Sixteen positions aside, or rather—

A nanobody against UPF0262 protein ENJ57_02930

The target is UPF0262 protein ENJ57_02930, from a Hyphomicrobiales bacterium.

Target sequence: MTQNEYLADVILDEKSLSPASRDIMHERQMAIYDLLEENSFHVIGASGGPYILHLSAVENRLAFQISDEKGSFRHVILLSMTSFRKVIKEYFALLEVYFEAIRNASPSRIEAIDMGRRGIHDEGSEILKTRLEGKVEVDKATARRLFTLICALHWKP

Starting nanobody, numbered sequentially rather than by an antibody scheme: QVQLVESGGGLVQTGDSLRLSCAASGRTSDIQILGWFRQAPGKERELVAAILRSGSITYYADFAKGRFTISRDNAKNMLYLRMSSLKPEDTAVYYCAAIDREDATVGEEWYNYWGQGTQVTVSS

In silico complex, binder last:
């Protein structure tokens, strides 16, 4: 891998995305922070990074507009959200169960719910990594953090 | 199936403007990205500009920025490329191309429909 193959910034096109409560906006910012802290992001066919990623929603698709820091390189990736619909729904369902459980459930029940959450997250991250093949190469950690961000973009209060 | 037919090419002089058109027919509702490519003699085909179905996102190669404008008319199933400040190095066959895949990017290998091309020649 050449050096500088990473995301230096992620910018959300808020006009195209679901309206967000204060809590959802915080979750999105934390997901971006976690992703940017350390990541591997290689755009196939590009001359190299680091990259700036603009994310926007276009119908049932997520558009990745990728540029270098000076804006001289640009690339567009369009991903269908169809294959993620089920796993994102399951992720949010378990997240709701988790938040209810931490108030009143036994430690063993909380651990079981948390294991289920991690399993769904791993599944969604693997789907994302596979759908990016041929377009962008990411390592597992980057795929997980990017999937977390994608979930936060589709969270409906 | 989608068919693409280019028109509007011709011989012009340096500094002139020219508008290329591309008529799309067939199952055009599935098209996600439309683009213009060009190929000069002895060179590889290269992306000039691309536009999403919605029209919300456009992409331009560096040589096209500021000089070329891609646009579309969904009602007429037309794609356009307005070229201004033309130079001899813009001489090429220009192709209209389309992607109907669920996942896509603007790289040449992702376009699955191509027109026959229209020649643009810019004299000095």

All structures and binding outcomes here were computed, and none has been measured.

The first trial made three substitutions in the binder: G to S at position 55 in CDR2, and T to D at 105 and G to D at 107 in CDR3. The starting design had no reliable pose from which to read contacts. As I see it, the trio was a large gain for predicted binding, and it became the reference, the design to beat. D105 hydrogen-bonded to target H75 and lay against K135, D107 also touched H75, and S55 made no consistent contact. Acidic side chains plausibly suit a histidine and lysine patch, though no single substitution can take the credit.

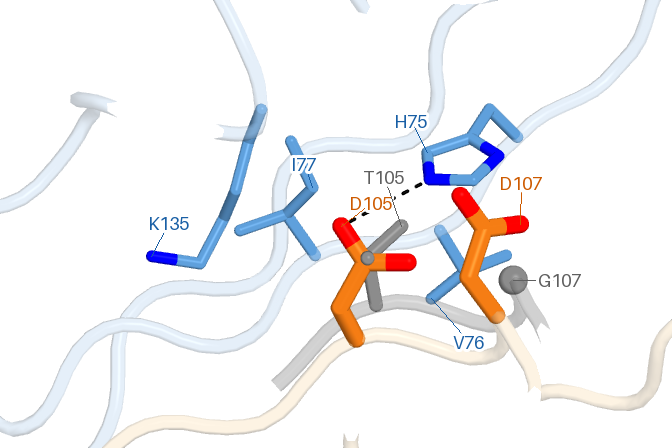
T105D and G107D near target H75, V76, I77 and K135, with old side chains gray, new ones orange and target residues blue. Each close-up shows one of several predicted models, with close polar atoms joined by dashes; only those that persist from model to model count as bonds in the text.

The next trial changed Y to L at position 59 in CDR2, where the tyrosine rested on target R74 and V76. The substitution compromised predicted affinity and was dropped. Leucine kept V76 and picked up F73, but lost R74. A flat aromatic ring may make a better partner for arginine than a branched aliphatic group does.

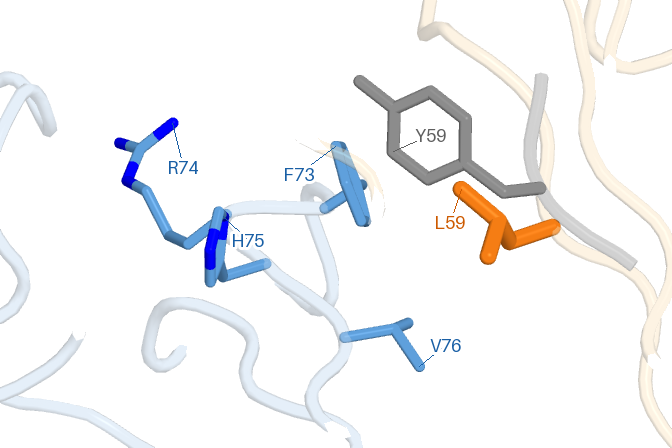
Y59L with target F73, R74, H75 and V76.

Then came V to F at position 106 in CDR3. The valine packed against target V76, and their backbones shared a hydrogen bond. Phenylalanine made the modelled binder bind far worse. It touched V76 and L78, but the backbone bond disappeared and the pose shifted. Binder Y59 lost its contacts and E102 lost its hydrogen bond to target S80, despite new links to target R61 and K135. The ring was probably too bulky for the original backbone pairing.

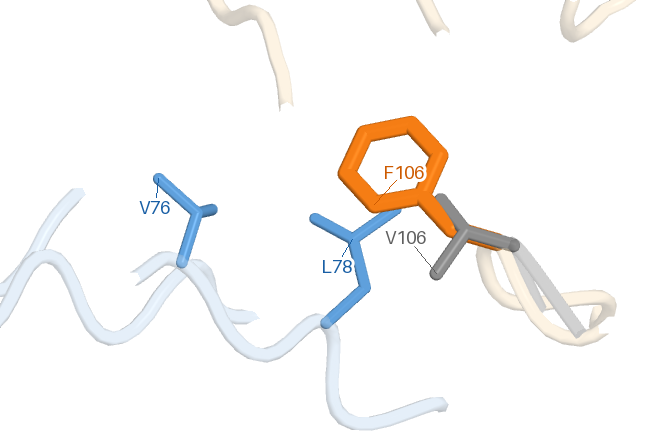
V106F with target V76 and L78, the old binder overlaid on the new pose.

Back in CDR2, a trial changed I to T at position 57, which leaned on target Q65. Against the reference, the prediction was far worse. The variant had no dependable pose, so its contacts offer no explanation. Threonine is smaller and more polar, and the site may need isoleucine's full nonpolar surface.

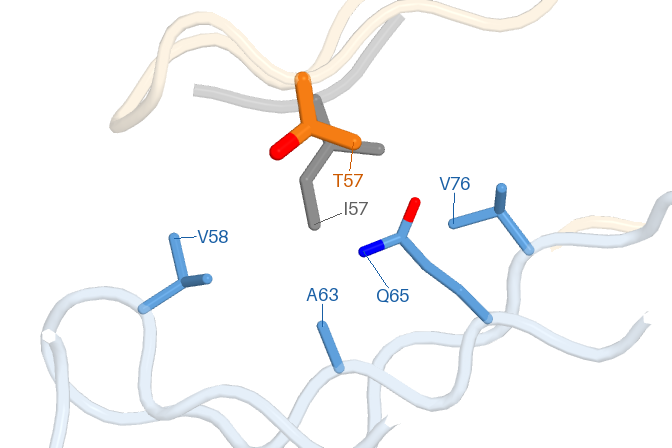
I57T on the reference pose, with target V58, A63, Q65 and V76.

Another trial changed L to F at position 52, which sat against target V58 and L78. In terms of predicted binding, this was a large step backward. The model could no longer place the binder with confidence. Both side chains are hydrophobic, so size or shape seems the likelier problem.

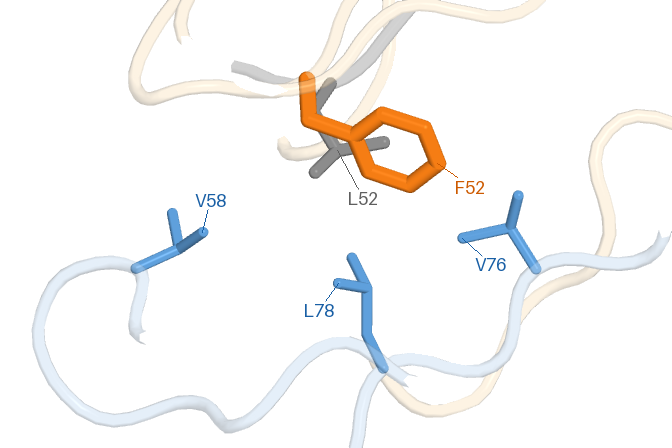
L52F with target V58, V76 and L78.

Next was D to L at position 103 in CDR3. The aspartate touched target L79, hydrogen-bonded to the backbone of S80 and formed a salt bridge with R131. I read the result as a large loss for predicted binding, with no credible pose remaining. Leucine is similar in size but can make neither polar interaction, which suggests that the carboxylate served as an anchor.

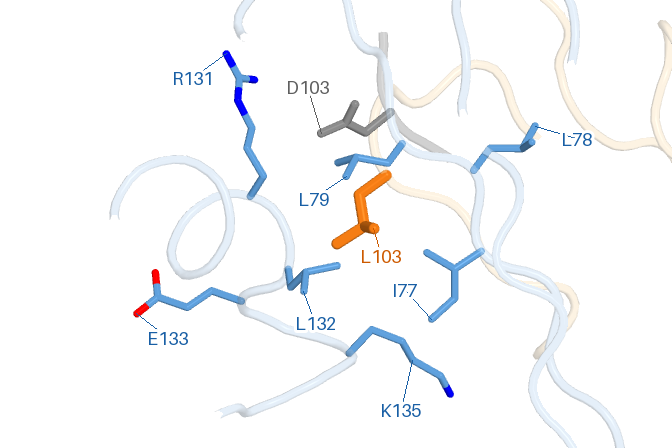
D103L with target I77, L78, L79, R131 and K135.

The following trial combined A to F at position 104, V to L at 106 and D to G at 107. Binder A104 and V106 each packed on and paired backbones with a target residue, L78 and V76 respectively, while D107 touched H75. The combination sharply reduced predicted affinity and left the pose uncertain. Crowding at the paired backbones or removal of the acid could be responsible, and the effects cannot be separated.

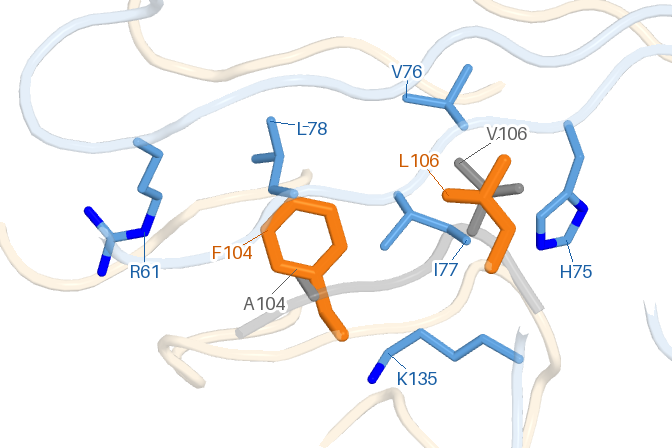
A104F and V106L on the reference pose, with target R61, H75, V76, I77 and L78.

Another set changed S to A at position 56, D to G at 105 and D to N at 107. Binder S56 had no regular partner, D105 hydrogen-bonded to target H75 and touched K135, and D107 lay on H75. Together these made the binder bind worse in the model. A56 still had no partner, G105 only grazed target residues 76 to 78, and N107 hydrogen-bonded to H75. Binder I57 also traded target Q65 for V58. Since H75 retained a hydrogen bond, the loss of two negative charges near K135 is one possible cause, as is glycine's flexibility.

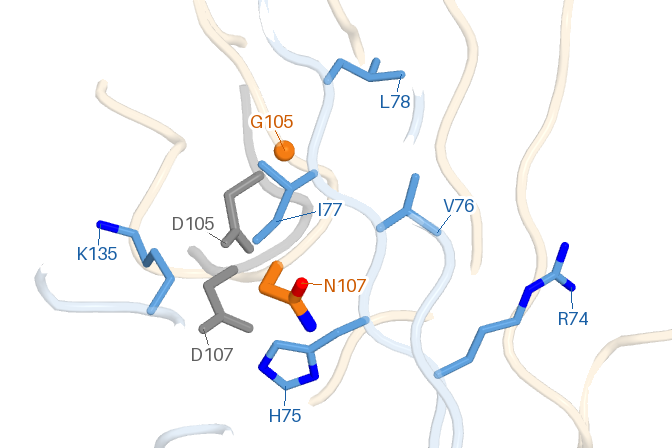
D105G and D107N with target H75, V76, I77, L78 and K135.

The next trial brought together L to F at position 52, I to V at 57 and D to T at 103. The old residues contacted target V58 and L78, Q65, and L79, S80 and R131, respectively. This variant was computed to be far worse than the reference, and it had no settled pose. F52 had already done as much alone, so little can be learned about the other two substitutions.

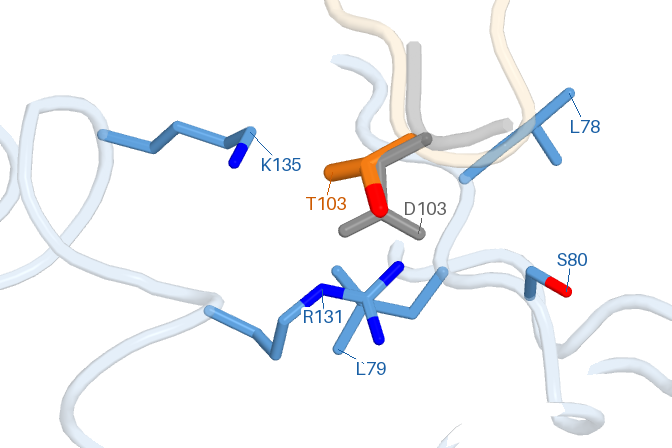
D103T on the reference pose, with target L78, L79, S80, R131 and K135.

Then Y to W at position 59 was tried with D to I at 103 and V to I at 106. Binder Y59 touched target R74 and V76, D103 engaged L79, S80 and R131, and V106 paired with V76. For predicted binding, the set was a long way behind the reference. No trustworthy pose emerged. The missing carboxylate at 103 is a natural suspect, given the leucine result, but this trial could not isolate it.

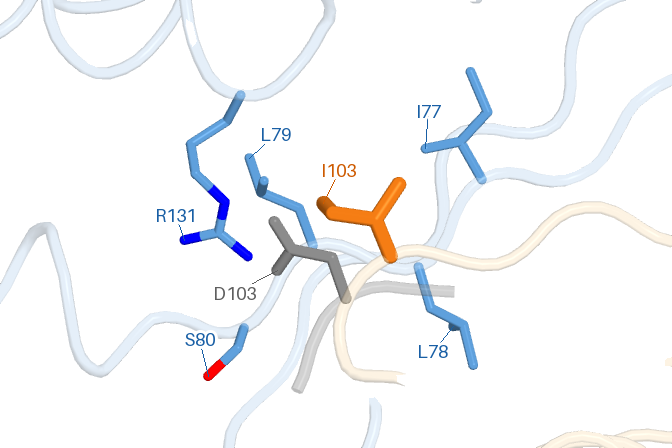
D103I with target I77, L78, L79, S80 and R131.

A single substitution followed, S to R at position 54 in CDR2. The serine only brushed target V58 and E59. To my eye this was a gain for predicted binding, and it became the new reference. Arginine packed against target E59, although binder Y59 loosened its contact with V76. The longer side chain probably reached surface that serine could not, and its charge was compatible with the glutamate.

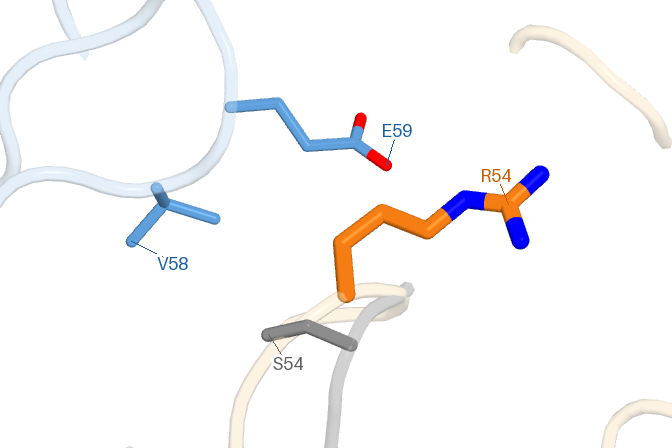
S54R with target V58 and E59.

On that background, a trial changed I to P at position 57, A to L at 104 and V to I at 106. Binder I57 touched target Q65, A104 paired backbones with L78, and V106 paired with V76 while also touching H75. These substitutions severely compromised predicted affinity, and the binder lacked a convincing placement. Proline could have distorted CDR2, or the larger side chains could have crowded CDR3.

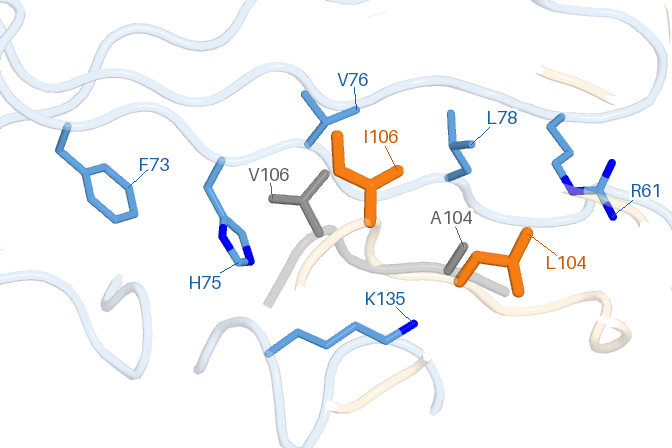
A104L and V106I with target R61, F73, H75, V76 and L78.

Next came T to N at position 58, which had no lasting contact with the target. The modelled binder bound about the same, and the reference stayed. Asparagine just grazed target V76, so this polar swap probably lay too near the edge of the interface to matter.

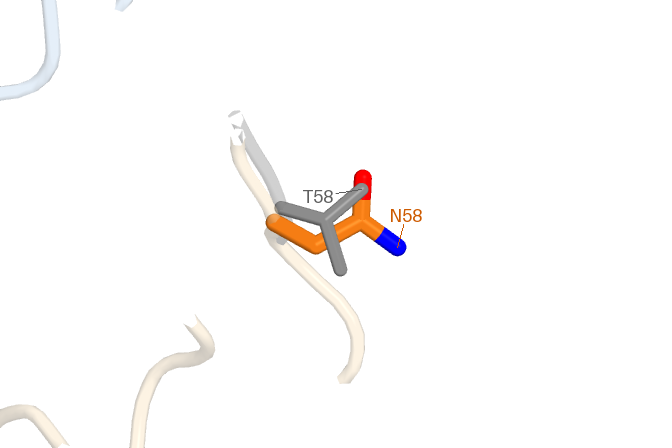
T58N, with no target residue close enough to be drawn.

Y to W at position 59 was then tried alone. In this reference, the tyrosine made only glancing contact with target V76. The prediction came out better, and the variant became the reference. Tryptophan lay across target R74, H75 and V76 and hydrogen-bonded to the backbone of R74. Its broad ring and hydrogen-bond donor likely explain the gain, and both are features leucine lacked. Its earlier appearance in a poorly scoring trio had been a misleading guide to its effect here.

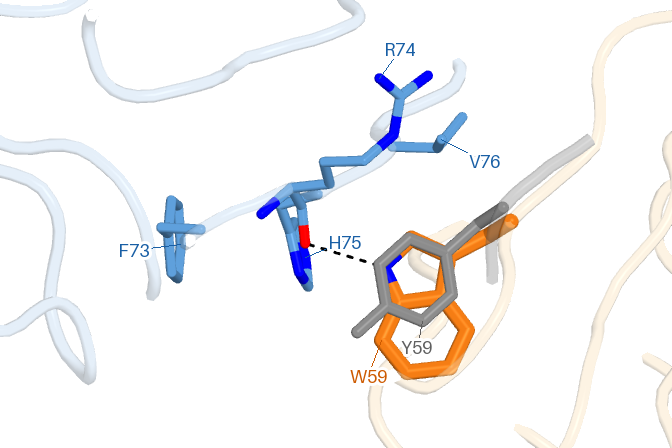
Y59W with target F73, R74, H75 and V76.

Another trial changed R to M at position 54. By now the arginine both packed on target E59 and formed a salt bridge with it. In terms of predicted binding, methionine was neither a gain nor a loss, and arginine was retained. M54 still packed on E59, while binder L52 gained contact with target V58 and W59 lost H75. The salt bridge appeared dispensable, suggesting that reach and packing mattered more than charge.

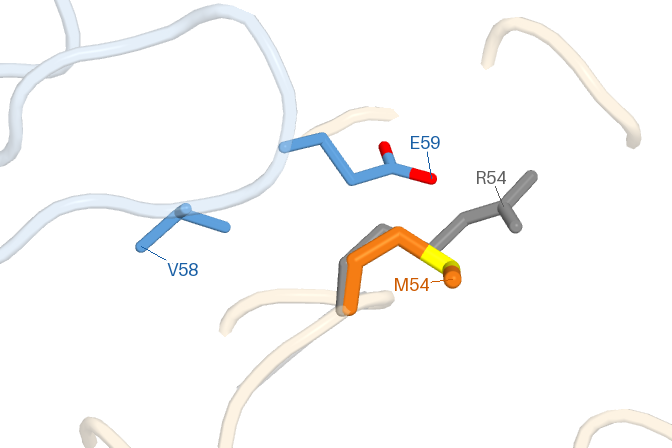
R54M with target V58 and E59.

A further trial changed S to I at position 55, W to H at 59 and D to Y at 103. Binder S55 now touched target V58, W59 covered R74 through V76, and D103 held L79, S80 and R131. I count this as a large loss for predicted binding. With no reliable pose, the cause stayed unclear, although the set both shrank the ring at 59 and removed the acid at 103.

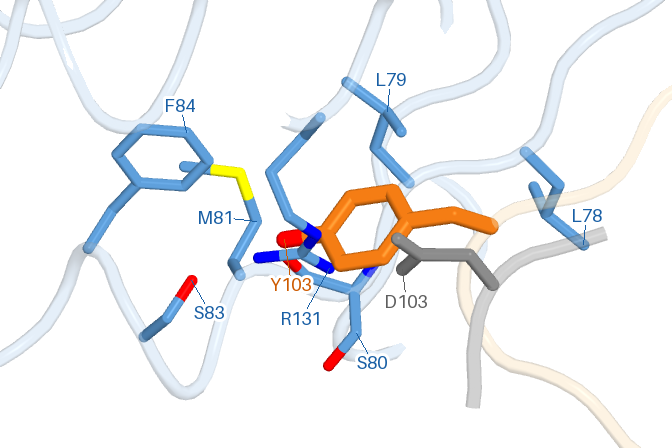
D103Y on the reference pose, with target L78, L79, S80, F84 and R131.

The best design overall was the reference carrying S54R, G55S, Y59W, T105D and G107D. It had a confidently modelled interface and was predicted to bind far better than the start.

Final sequence: QVQLVESGGGLVQTGDSLRLSCAASGRTSDIQILGWFRQAPGKERELVAAILRRSSITWYADFAKGRFTISRDNAKNMLYLRMSSLKPEDTAVYYCAAIDREDADVDEEWYNYWGQGTQVTVSS

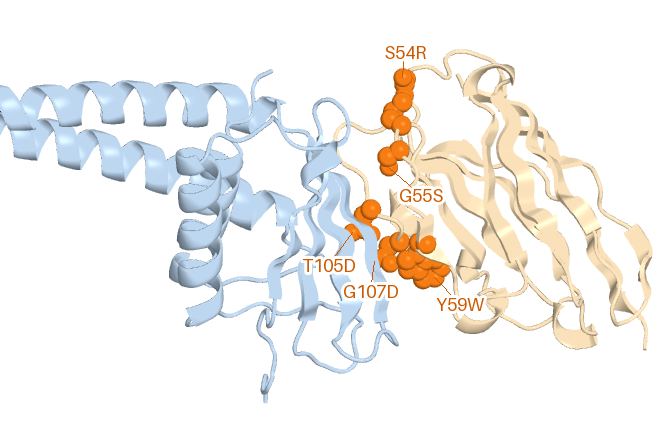
The whole final complex, with the target pale blue, the binder pale orange and side chains that differ from the start as orange spheres.

For this target, the predictions favor a CDR3 that runs alongside the strand from R74 to S80, with binder A104 and V106 pairing backbones with target L78 and V76. Modest side chains seem to suit those positions. Every variant enlarging either fared far worse, though only V106F was tested alone.

They also favor acids around that pairing. Binder D103 reaches target R131 and the S80 backbone, and every design without it lost its pose. Binder E102 hydrogen-bonds to target R61 and S80, D105 hydrogen-bonds to H75, and D107 forms a salt bridge with K135 in the final model. From CDR1, binder Q32 adds an untested hydrogen bond to target R61.

In CDR2, the predictions favor leucine at 52 against target L78, isoleucine at 57 against Q65 and V76, tryptophan at 59 over R74 to V76, and a long side chain at 54, charged or not, against E59. They argue against phenylalanine at 52 or 106, threonine at 57, leucine at 59 and giving up the carboxylate at 103.